Researcher: The target is a nucleic acid-binding protein from Syntrophomonadaceae, possibly a single domain of it: MFNYNEFYWQKINKNELFMQYCSPCKCFVFYPRERCPHCLKSTLEWKKMSGKGRIYSYTTVHVSSLPDFDNKTPYIYAIVELDEGPRMPTNIYNCSPETVSVDMPVKLDFIERNDKKLPIFVPFFELEK

The starting nanobody, numbered sequentially along the chain, is: QVQLVESGGGLVRTGGSLRLSCAASGSIVDMGVVKWYRQAPGLQREWIATIRIGGRPSYASSVEGRFTGSRENEETVYLYLNNLEPEDTAVYYCEVYDFDDGAYYWGQGTQVTVSS

Predicted starting complex, target first:
Amino acid sequence: MFNYNEFYWQKINKNELFMQYCSPCKCFVFYPRERCPHCLKSTLEWKKMSGKGRIYSYTTVHVSSLPDFDNKTPYIYAIVELDEGPRMPTNIYNCSPETVSVDMPVKLDFIERNDKKLPIFVPFFELEK
Amino acid sequence: QVQLVESGGGLVRTGGSLRLSCAASGSIVDMGVVKWYRQAPGLQREWIATIRIGGRPSYASSVEGRFTGSRENEETVYLYLNNLEPEDTAVYYCEVYDFDDGAYYWGQGTQVTVSS
Repeated sequence: MFNYNEFYWQKINKNELFMQYCSPCKCFVFYPRERCPHCLKSTLEWKKMSGKGRIYSYTTVHVSSLPDFDNKTPYIYAIVELDEGPRMPTNIYNCSPETVSVDMPVKLDFIERNDKKLPIFVPFFELEK
Repeated sequence: QVQLVESGGGLVRTGGSLRLSCAASGSIVDMGVVKWYRQAPGLQREWIATIRIGGRPSYASSVEGRFTGSRENEETVYLYLNNLEPEDTAVYYCEVYDFDDGAYYWGQGTQVTVSS
């Protein structure tokens, strides 16, 4: 029996972001699961994500009730829209609250916290090829 | 190796319209994500649109409502440029991300010139 959450986090520990894709529905699913939430069939296949996207929305959190973030305010909470289309909640690092903006290009990175890797995003300015 | 070809550029008057094409040349590639950029002389490249297989397109605020992307088939994507202004003058590029091989491909661009 395959543990869908375990697969996701095993890949994160290897600095890889995977999401499930339903070919009949042509959609990505962020939260790991057995069946596509649209067609309800067992059609999901894991795809490695590019790790590139843009900030869809963000907020600066100045006061947090979460224990892991109590001494890390202010921080930027964001929804990132990946190039592939799915959106995911995350934090933006290496970016000041004064410079963050909607549509800002970002790339996937990883941070270690309490012996676990967590996916985060940082500003990414594409240089000319 | 995949070669992308942009086409459909040209000279048009203010308020005119053009249809740009992004097509794979010499091979079959799944154009899962097609991003359009433009670059005017002396300026940095500007992202303007993202067209996805199975997903909603995204547009930069500078072109939203005037530009519309559509997918013709697995190898061809169009960008319709409407109500063109002189500030839209630039070389337009497409960039393709293939879901299966995880690679990005890039074209040489097509010139759009909007006269007043």

Modeller: Every structure and outcome here is a computer prediction, with nothing measured in a lab.

Researcher: What do R52W and D100E do to the nanobody?

Modeller: They are expected to hurt badly. Binder Arg52 in CDR2 forms a salt bridge with target Glu81, and Asp100 in CDR3 forms one with target Lys47. The variant cannot be placed reliably, perhaps because tryptophan lacks arginine's charge.

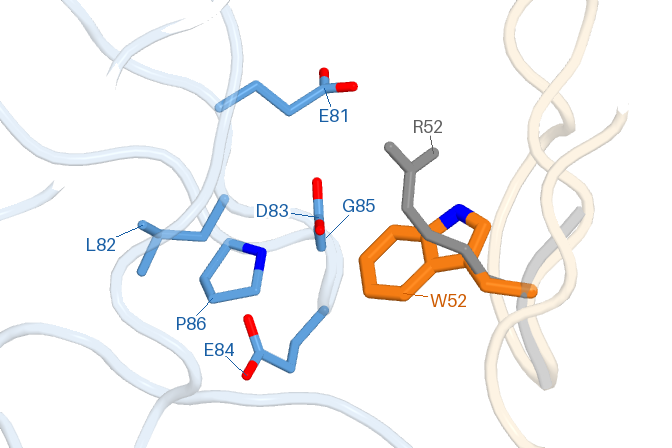
R52W by target Glu81 and Asp83, with the old side chain gray, the new one orange and target residues blue. Dashes in these pictures mark polar contacts in a single prediction; some don't hold up in repeat predictions, and the text doesn't count them.

Researcher: And R52M with Y104P?

Modeller: Computed binding drops sharply, leaving no dependable pose. Methionine cannot replace the salt bridge, while proline removes binder Tyr104's contact with target Lys52 and may distort CDR3.

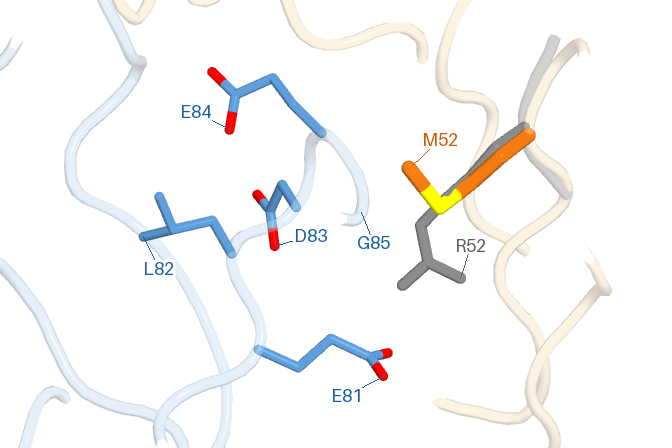
R52M near target Glu81, Asp83 and Gly85.

Researcher: What about V33A and G54V?

Modeller: The pair underperforms in silico. Binder Val33 in CDR1 rests against target Asp83, and Gly54 in CDR2 only grazes target Lys26. The new pose is too uncertain to show which change matters.

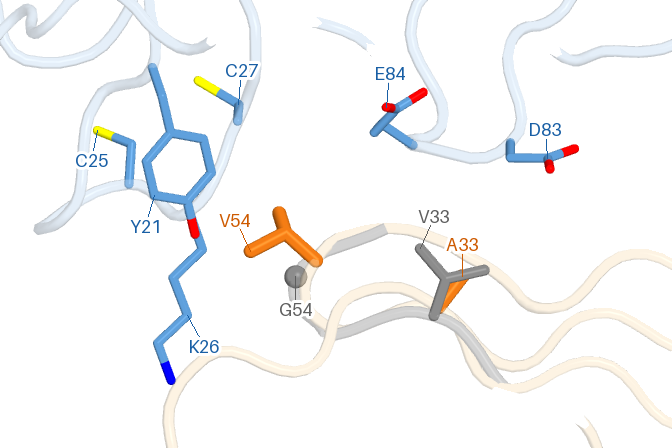
V33A and G54V with target Lys26, Asp83 and Glu84.

Researcher: Suppose G54V comes with D30F instead.

Modeller: That is predicted to bind much more tightly and becomes the baseline. Binder Asp30 in CDR1 has no stable contact, whereas Phe30 lies against target Tyr21. The nanobody shifts, and Val54 meets target Phe28 while its backbone hydrogen-bonds to that of target Glu84. Covering these aromatic rings with nonpolar groups plausibly helps, though neither mutation is tested alone.

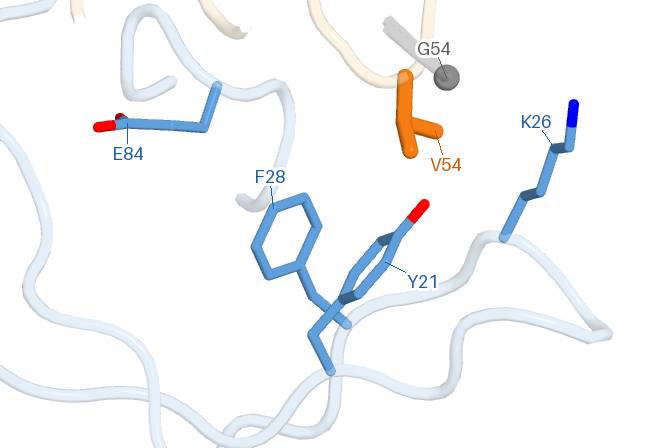
G54V beside target Tyr21, Phe28 and Glu84.

Researcher: How do I53R and V54F fare in CDR2?

Modeller: The calculation strongly disfavors them. Binder Ile53 and Val54 both touch target Phe28 and bond to the target's Glu84 backbone. In the shifted pose those contacts vanish: Arg53 bonds to the backbone of target Cys25, and Phe54 moves to target Cys27 and His38. The larger pair may not fit the original site.

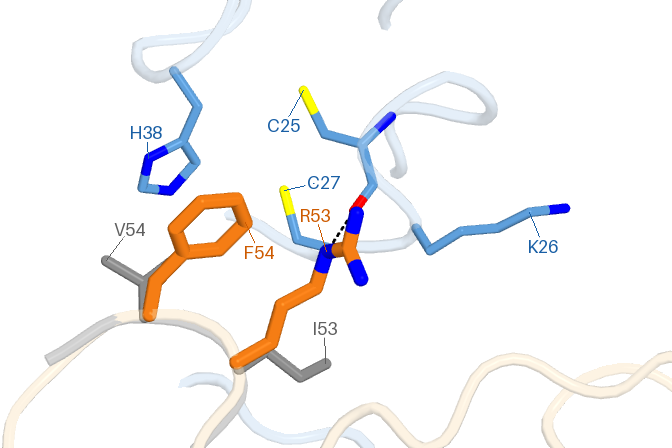
I53R and V54F near target Cys25, Cys27 and His38.

Researcher: What happens with R52H and E95Y?

Modeller: Computed binding stays about level, so the baseline stands. Binder His52 keeps arginine's hydrogen bond to the target's Asp83 backbone but loses its salt bridges to Glu81 and Asp83. In CDR3, Tyr95 gives up a salt bridge to target Lys129. Those charge pairs therefore seem dispensable here.

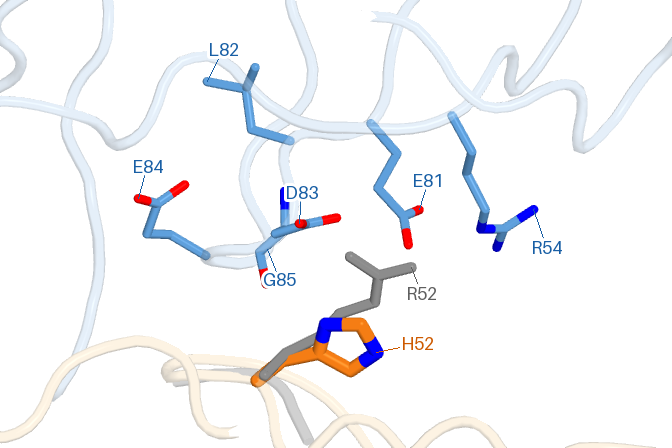
R52H among target Arg54, Glu81 and Asp83.

Researcher: And F30I with F99H?

Modeller: They are expected to hurt considerably, and no reliable pose emerges. Binder Phe30 and CDR3's Phe99 both contact target Tyr21, with Phe99 also reaching target Phe28 and Lys47. Isoleucine lacks the flat ring and histidine is more polar, so either might cover this patch less well.

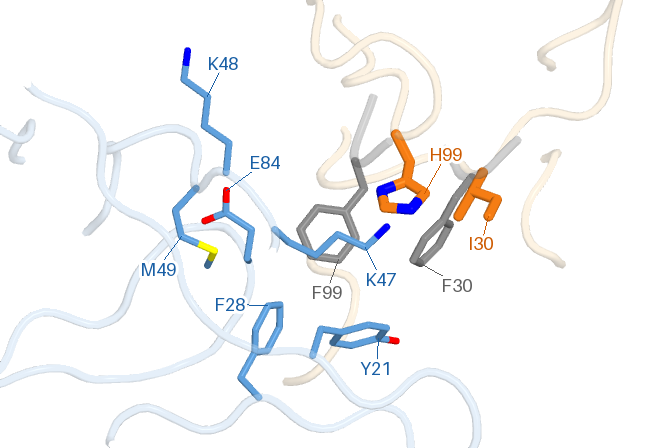
F99H and F30I by target Tyr21, Phe28 and Lys47.

Researcher: What do R52G and Y104E do?

Modeller: Predicted binding is far weaker, with the placement uncertain. Binder Tyr104 only brushes the target, so I suspect Gly52, which has no side chain to bond with the target's Asp83 backbone.

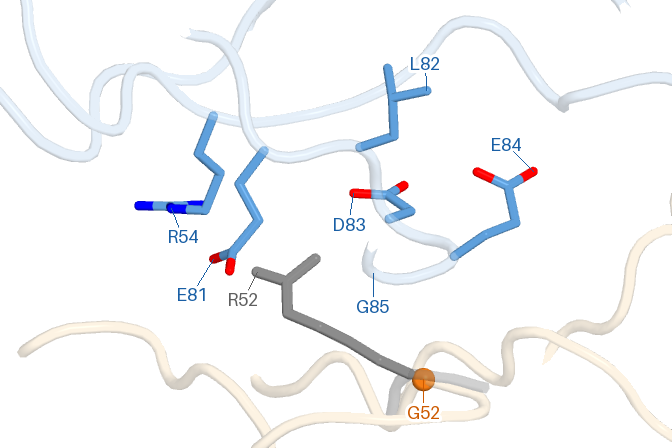
R52G near target Glu81, Leu82 and Asp83.

Researcher: How about K35R and V54A?

Modeller: Computed binding falls steeply. Yet Arg35 in CDR1 keeps lysine's salt bridges to target Asp83 and Glu126, and Ala54 keeps valine's contacts with target Phe28 and Glu84. Binder Arg52 loses its bonds to target Glu81 and Leu82, but the contacts don't explain so large a drop.

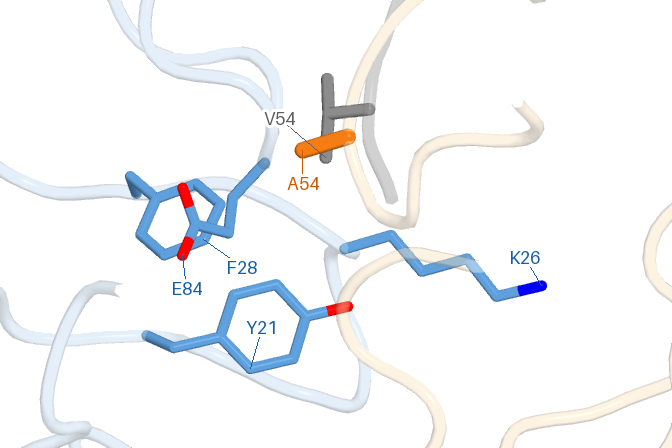
V54A beside target Phe28 and Glu84.

Researcher: And V34A with I53A?

Modeller: This outperforms the baseline in silico and replaces it. Binder position 34 in CDR1 has no lasting target contact either way. Ala53 gives up isoleucine's contact with target Tyr21 but still touches Phe28 and bonds to the Glu84 backbone. A small side chain apparently suffices, though the source of the gain is unclear.

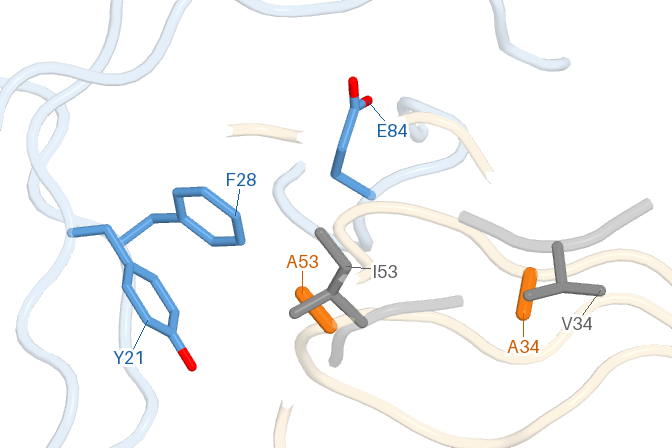
I53A and V34A, with target Tyr21, Phe28 and Glu84.

Researcher: What about G32P and Y97W?

Modeller: They are heavily disfavored by the calculation, which finds no trustworthy pose. Binder Gly32 in CDR1 skims target Glu84, while Tyr97 in CDR3 lies along target Lys48, Met49 and Ser50 and bonds to the Lys48 backbone. Proline may strain its loop, or tryptophan may be too bulky.

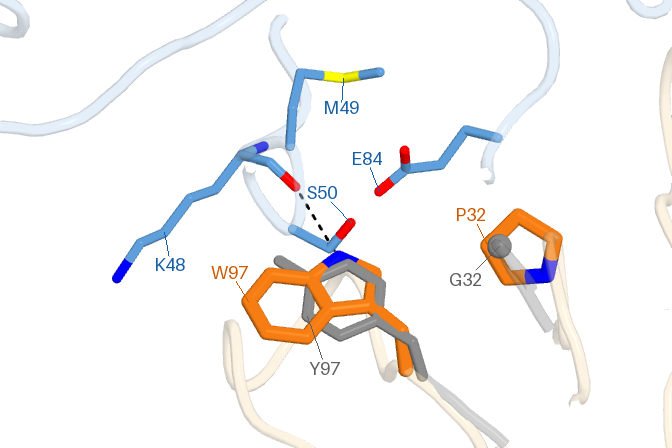
Y97W and G32P by target Lys48, Met49, Ser50 and Glu84.

Researcher: And if G32S accompanies Y97W?

Modeller: That too is predicted to bind much more weakly. Both new residues keep the old contacts, but binder Ala53 loses target Phe28 and Glu84. Either mutation could be unsettling CDR2 indirectly.

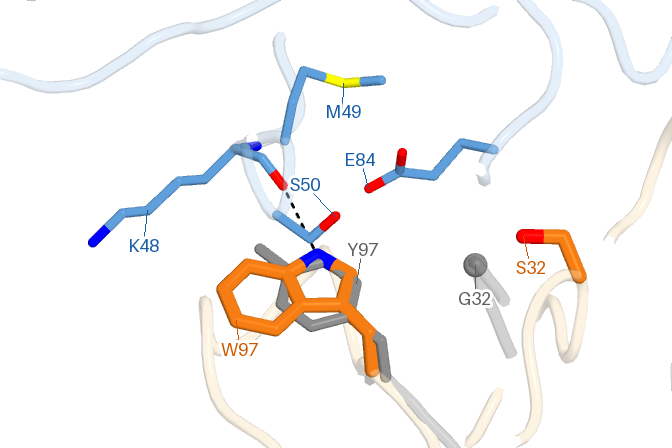
Y97W and G32S by target Lys48, Met49, Ser50 and Glu84.

Researcher: What do F30E and A53P do?

Modeller: Computed binding goes down a long way. Binder Glu30 hardly reaches target Tyr21, and positions 53 and 54 both lose target Phe28 and their backbone bonds to Glu84. Proline has no backbone NH and restricts loop shape, which could break that pairing.

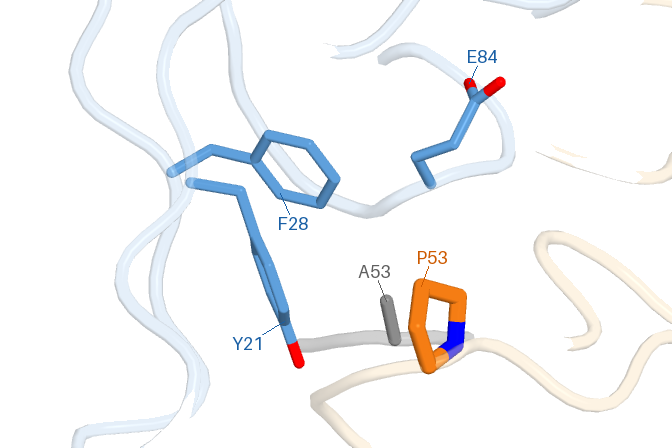
A53P near target Tyr21, Phe28 and Glu84.

Researcher: How does F30D with V33A fare?

Modeller: It underperforms badly in silico. Binder Asp30 still touches target Tyr21, but with a small charged group in place of a ring. Ala33 keeps target Asp83 and loses Glu84, while binder Arg52 and Ala53 lose their bonds to that stretch of backbone. The smaller CDR1 residues may leave CDR2 poorly supported.

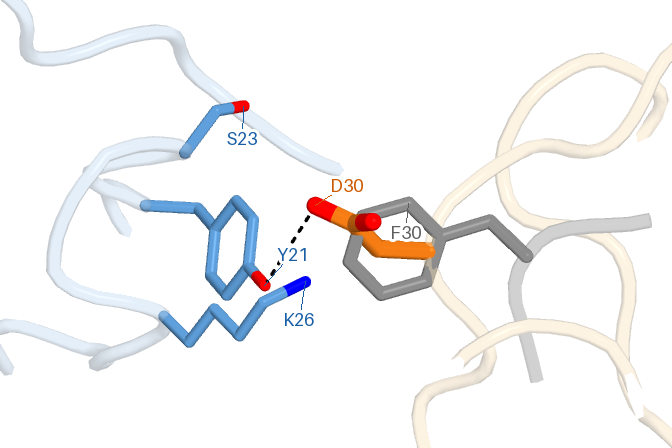
F30D beside target Tyr21, Ser23 and Lys26.

Researcher: And K35Y with V54F?

Modeller: These are expected to hurt. Binder Tyr35 replaces the salt bridge to target Asp83 with a hydrogen bond and packing. Phe54 keeps valine's contacts and adds target Cys27 and Gly85. The extra contact may not make up for the lost charge, or the rings may crowd the site.

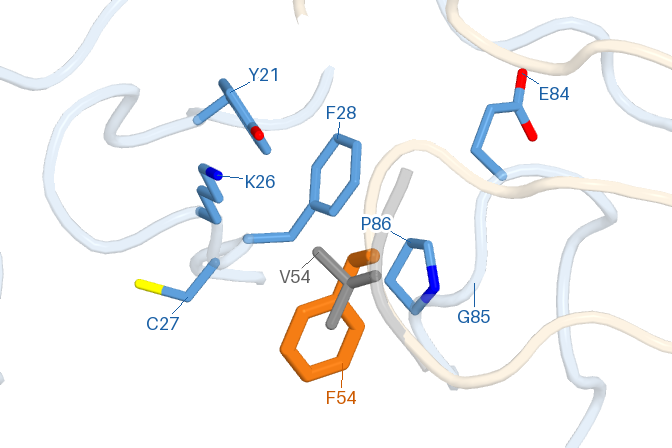
V54F among target Cys27, Phe28, Glu84 and Gly85.

Researcher: What about F99L and Y104D in CDR3?

Modeller: The calculation favors them, and both join the baseline. Binder Leu99 holds on to target Phe28 and Lys47 while releasing Met49 and Glu84. Asp104 loses tyrosine's faint contact with target Ser50 and Lys52. Position 99 seems not to need a ring, but the contacts don't account for the gain.

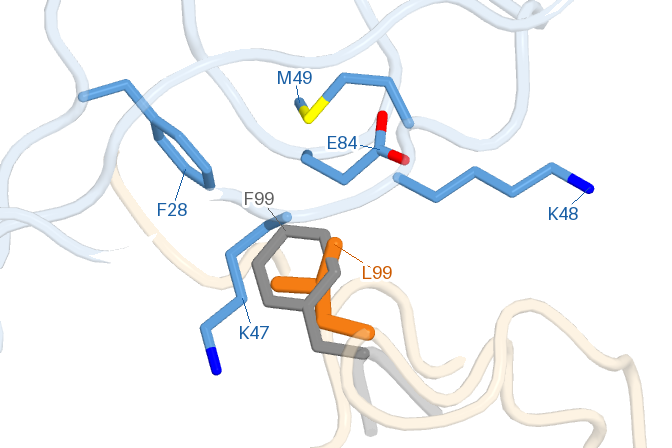
F99L by target Phe28, Lys47 and Met49.

Researcher: What happens with V33A and V54T?

Modeller: Predicted binding weakens greatly, and the pose moves. Binder Ala33 again loses target Glu84. Thr54, shaped like valine but polar, loses target Phe28 and the backbone bond to Glu84. Its hydroxyl may suit the aromatic surface poorly, though V33A appears only in disfavored variants.

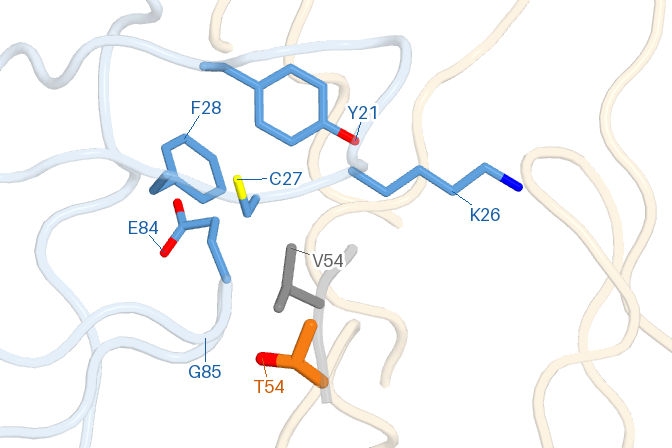
V54T near target Lys26, Phe28 and Glu84.

Researcher: And R52H with V54H?

Modeller: Computed binding goes down markedly. Binder His52 trades the Asp83 backbone bond for a hydrogen bond to target Arg54. Binder His54 loses the Glu84 backbone bond, and both it and Ala53 leave target Phe28. Since R52H is tolerated in an earlier step, the polar ring of His54 is the likelier cause.

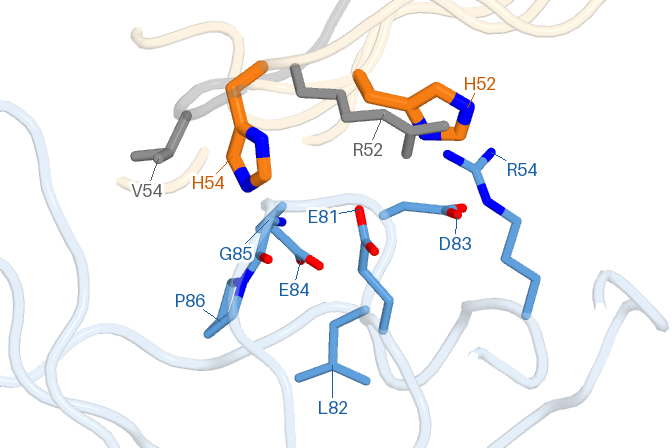
V54H and R52H by target Arg54, Asp83 and Glu84.

Researcher: Which design comes out best overall?

Modeller: The one carrying D30F, V34A, I53A, G54V, F99L and Y104D, which is confidently placed and predicted to bind far more tightly than the start: QVQLVESGGGLVRTGGSLRLSCAASGSIVFMGVAKWYRQAPGLQREWIATIRAVGRPSYASSVEGRFTGSRENEETVYLYLNNLEPEDTAVYYCEVYDLDDGADYWGQGTQVTVSS

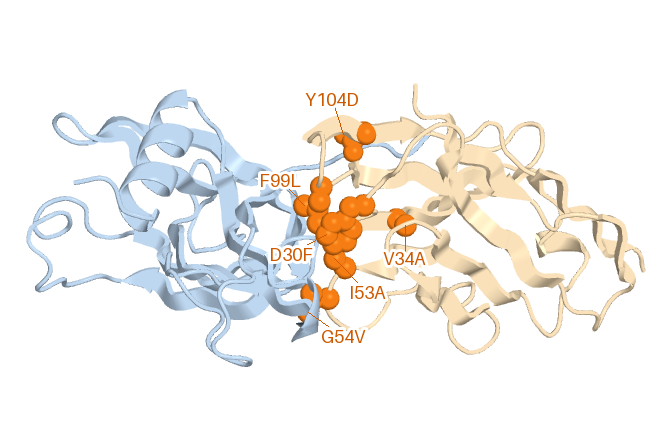
The whole final complex, with the target pale blue, the binder pale orange and side chains that differ from the start as orange spheres.

Researcher: So what does this target want from a binder?

Modeller: The predictions favor nonpolar cover for target Tyr21 and Phe28: phenylalanine at binder position 30, alanine at 53, valine at 54 and leucine at 99. They also favor pairing the backbone of 53 and 54 with target Glu84, with binder Val33 packed alongside.

Around that core, they favor binder Lys35 opposite target Asp83, a hydrogen-bond donor such as arginine at 52 for the Asp83 backbone, Tyr97 along target Lys48 to Ser50, and Asp100 opposite target Lys47.

They disfavor variants with proline in these loops, acidic residues at 30, alanine at 33, tryptophan at 97, glycine or nonpolar residues at 52, and polar or bulky residues at 54. Because every step pairs mutations, these single-position preferences remain inferences.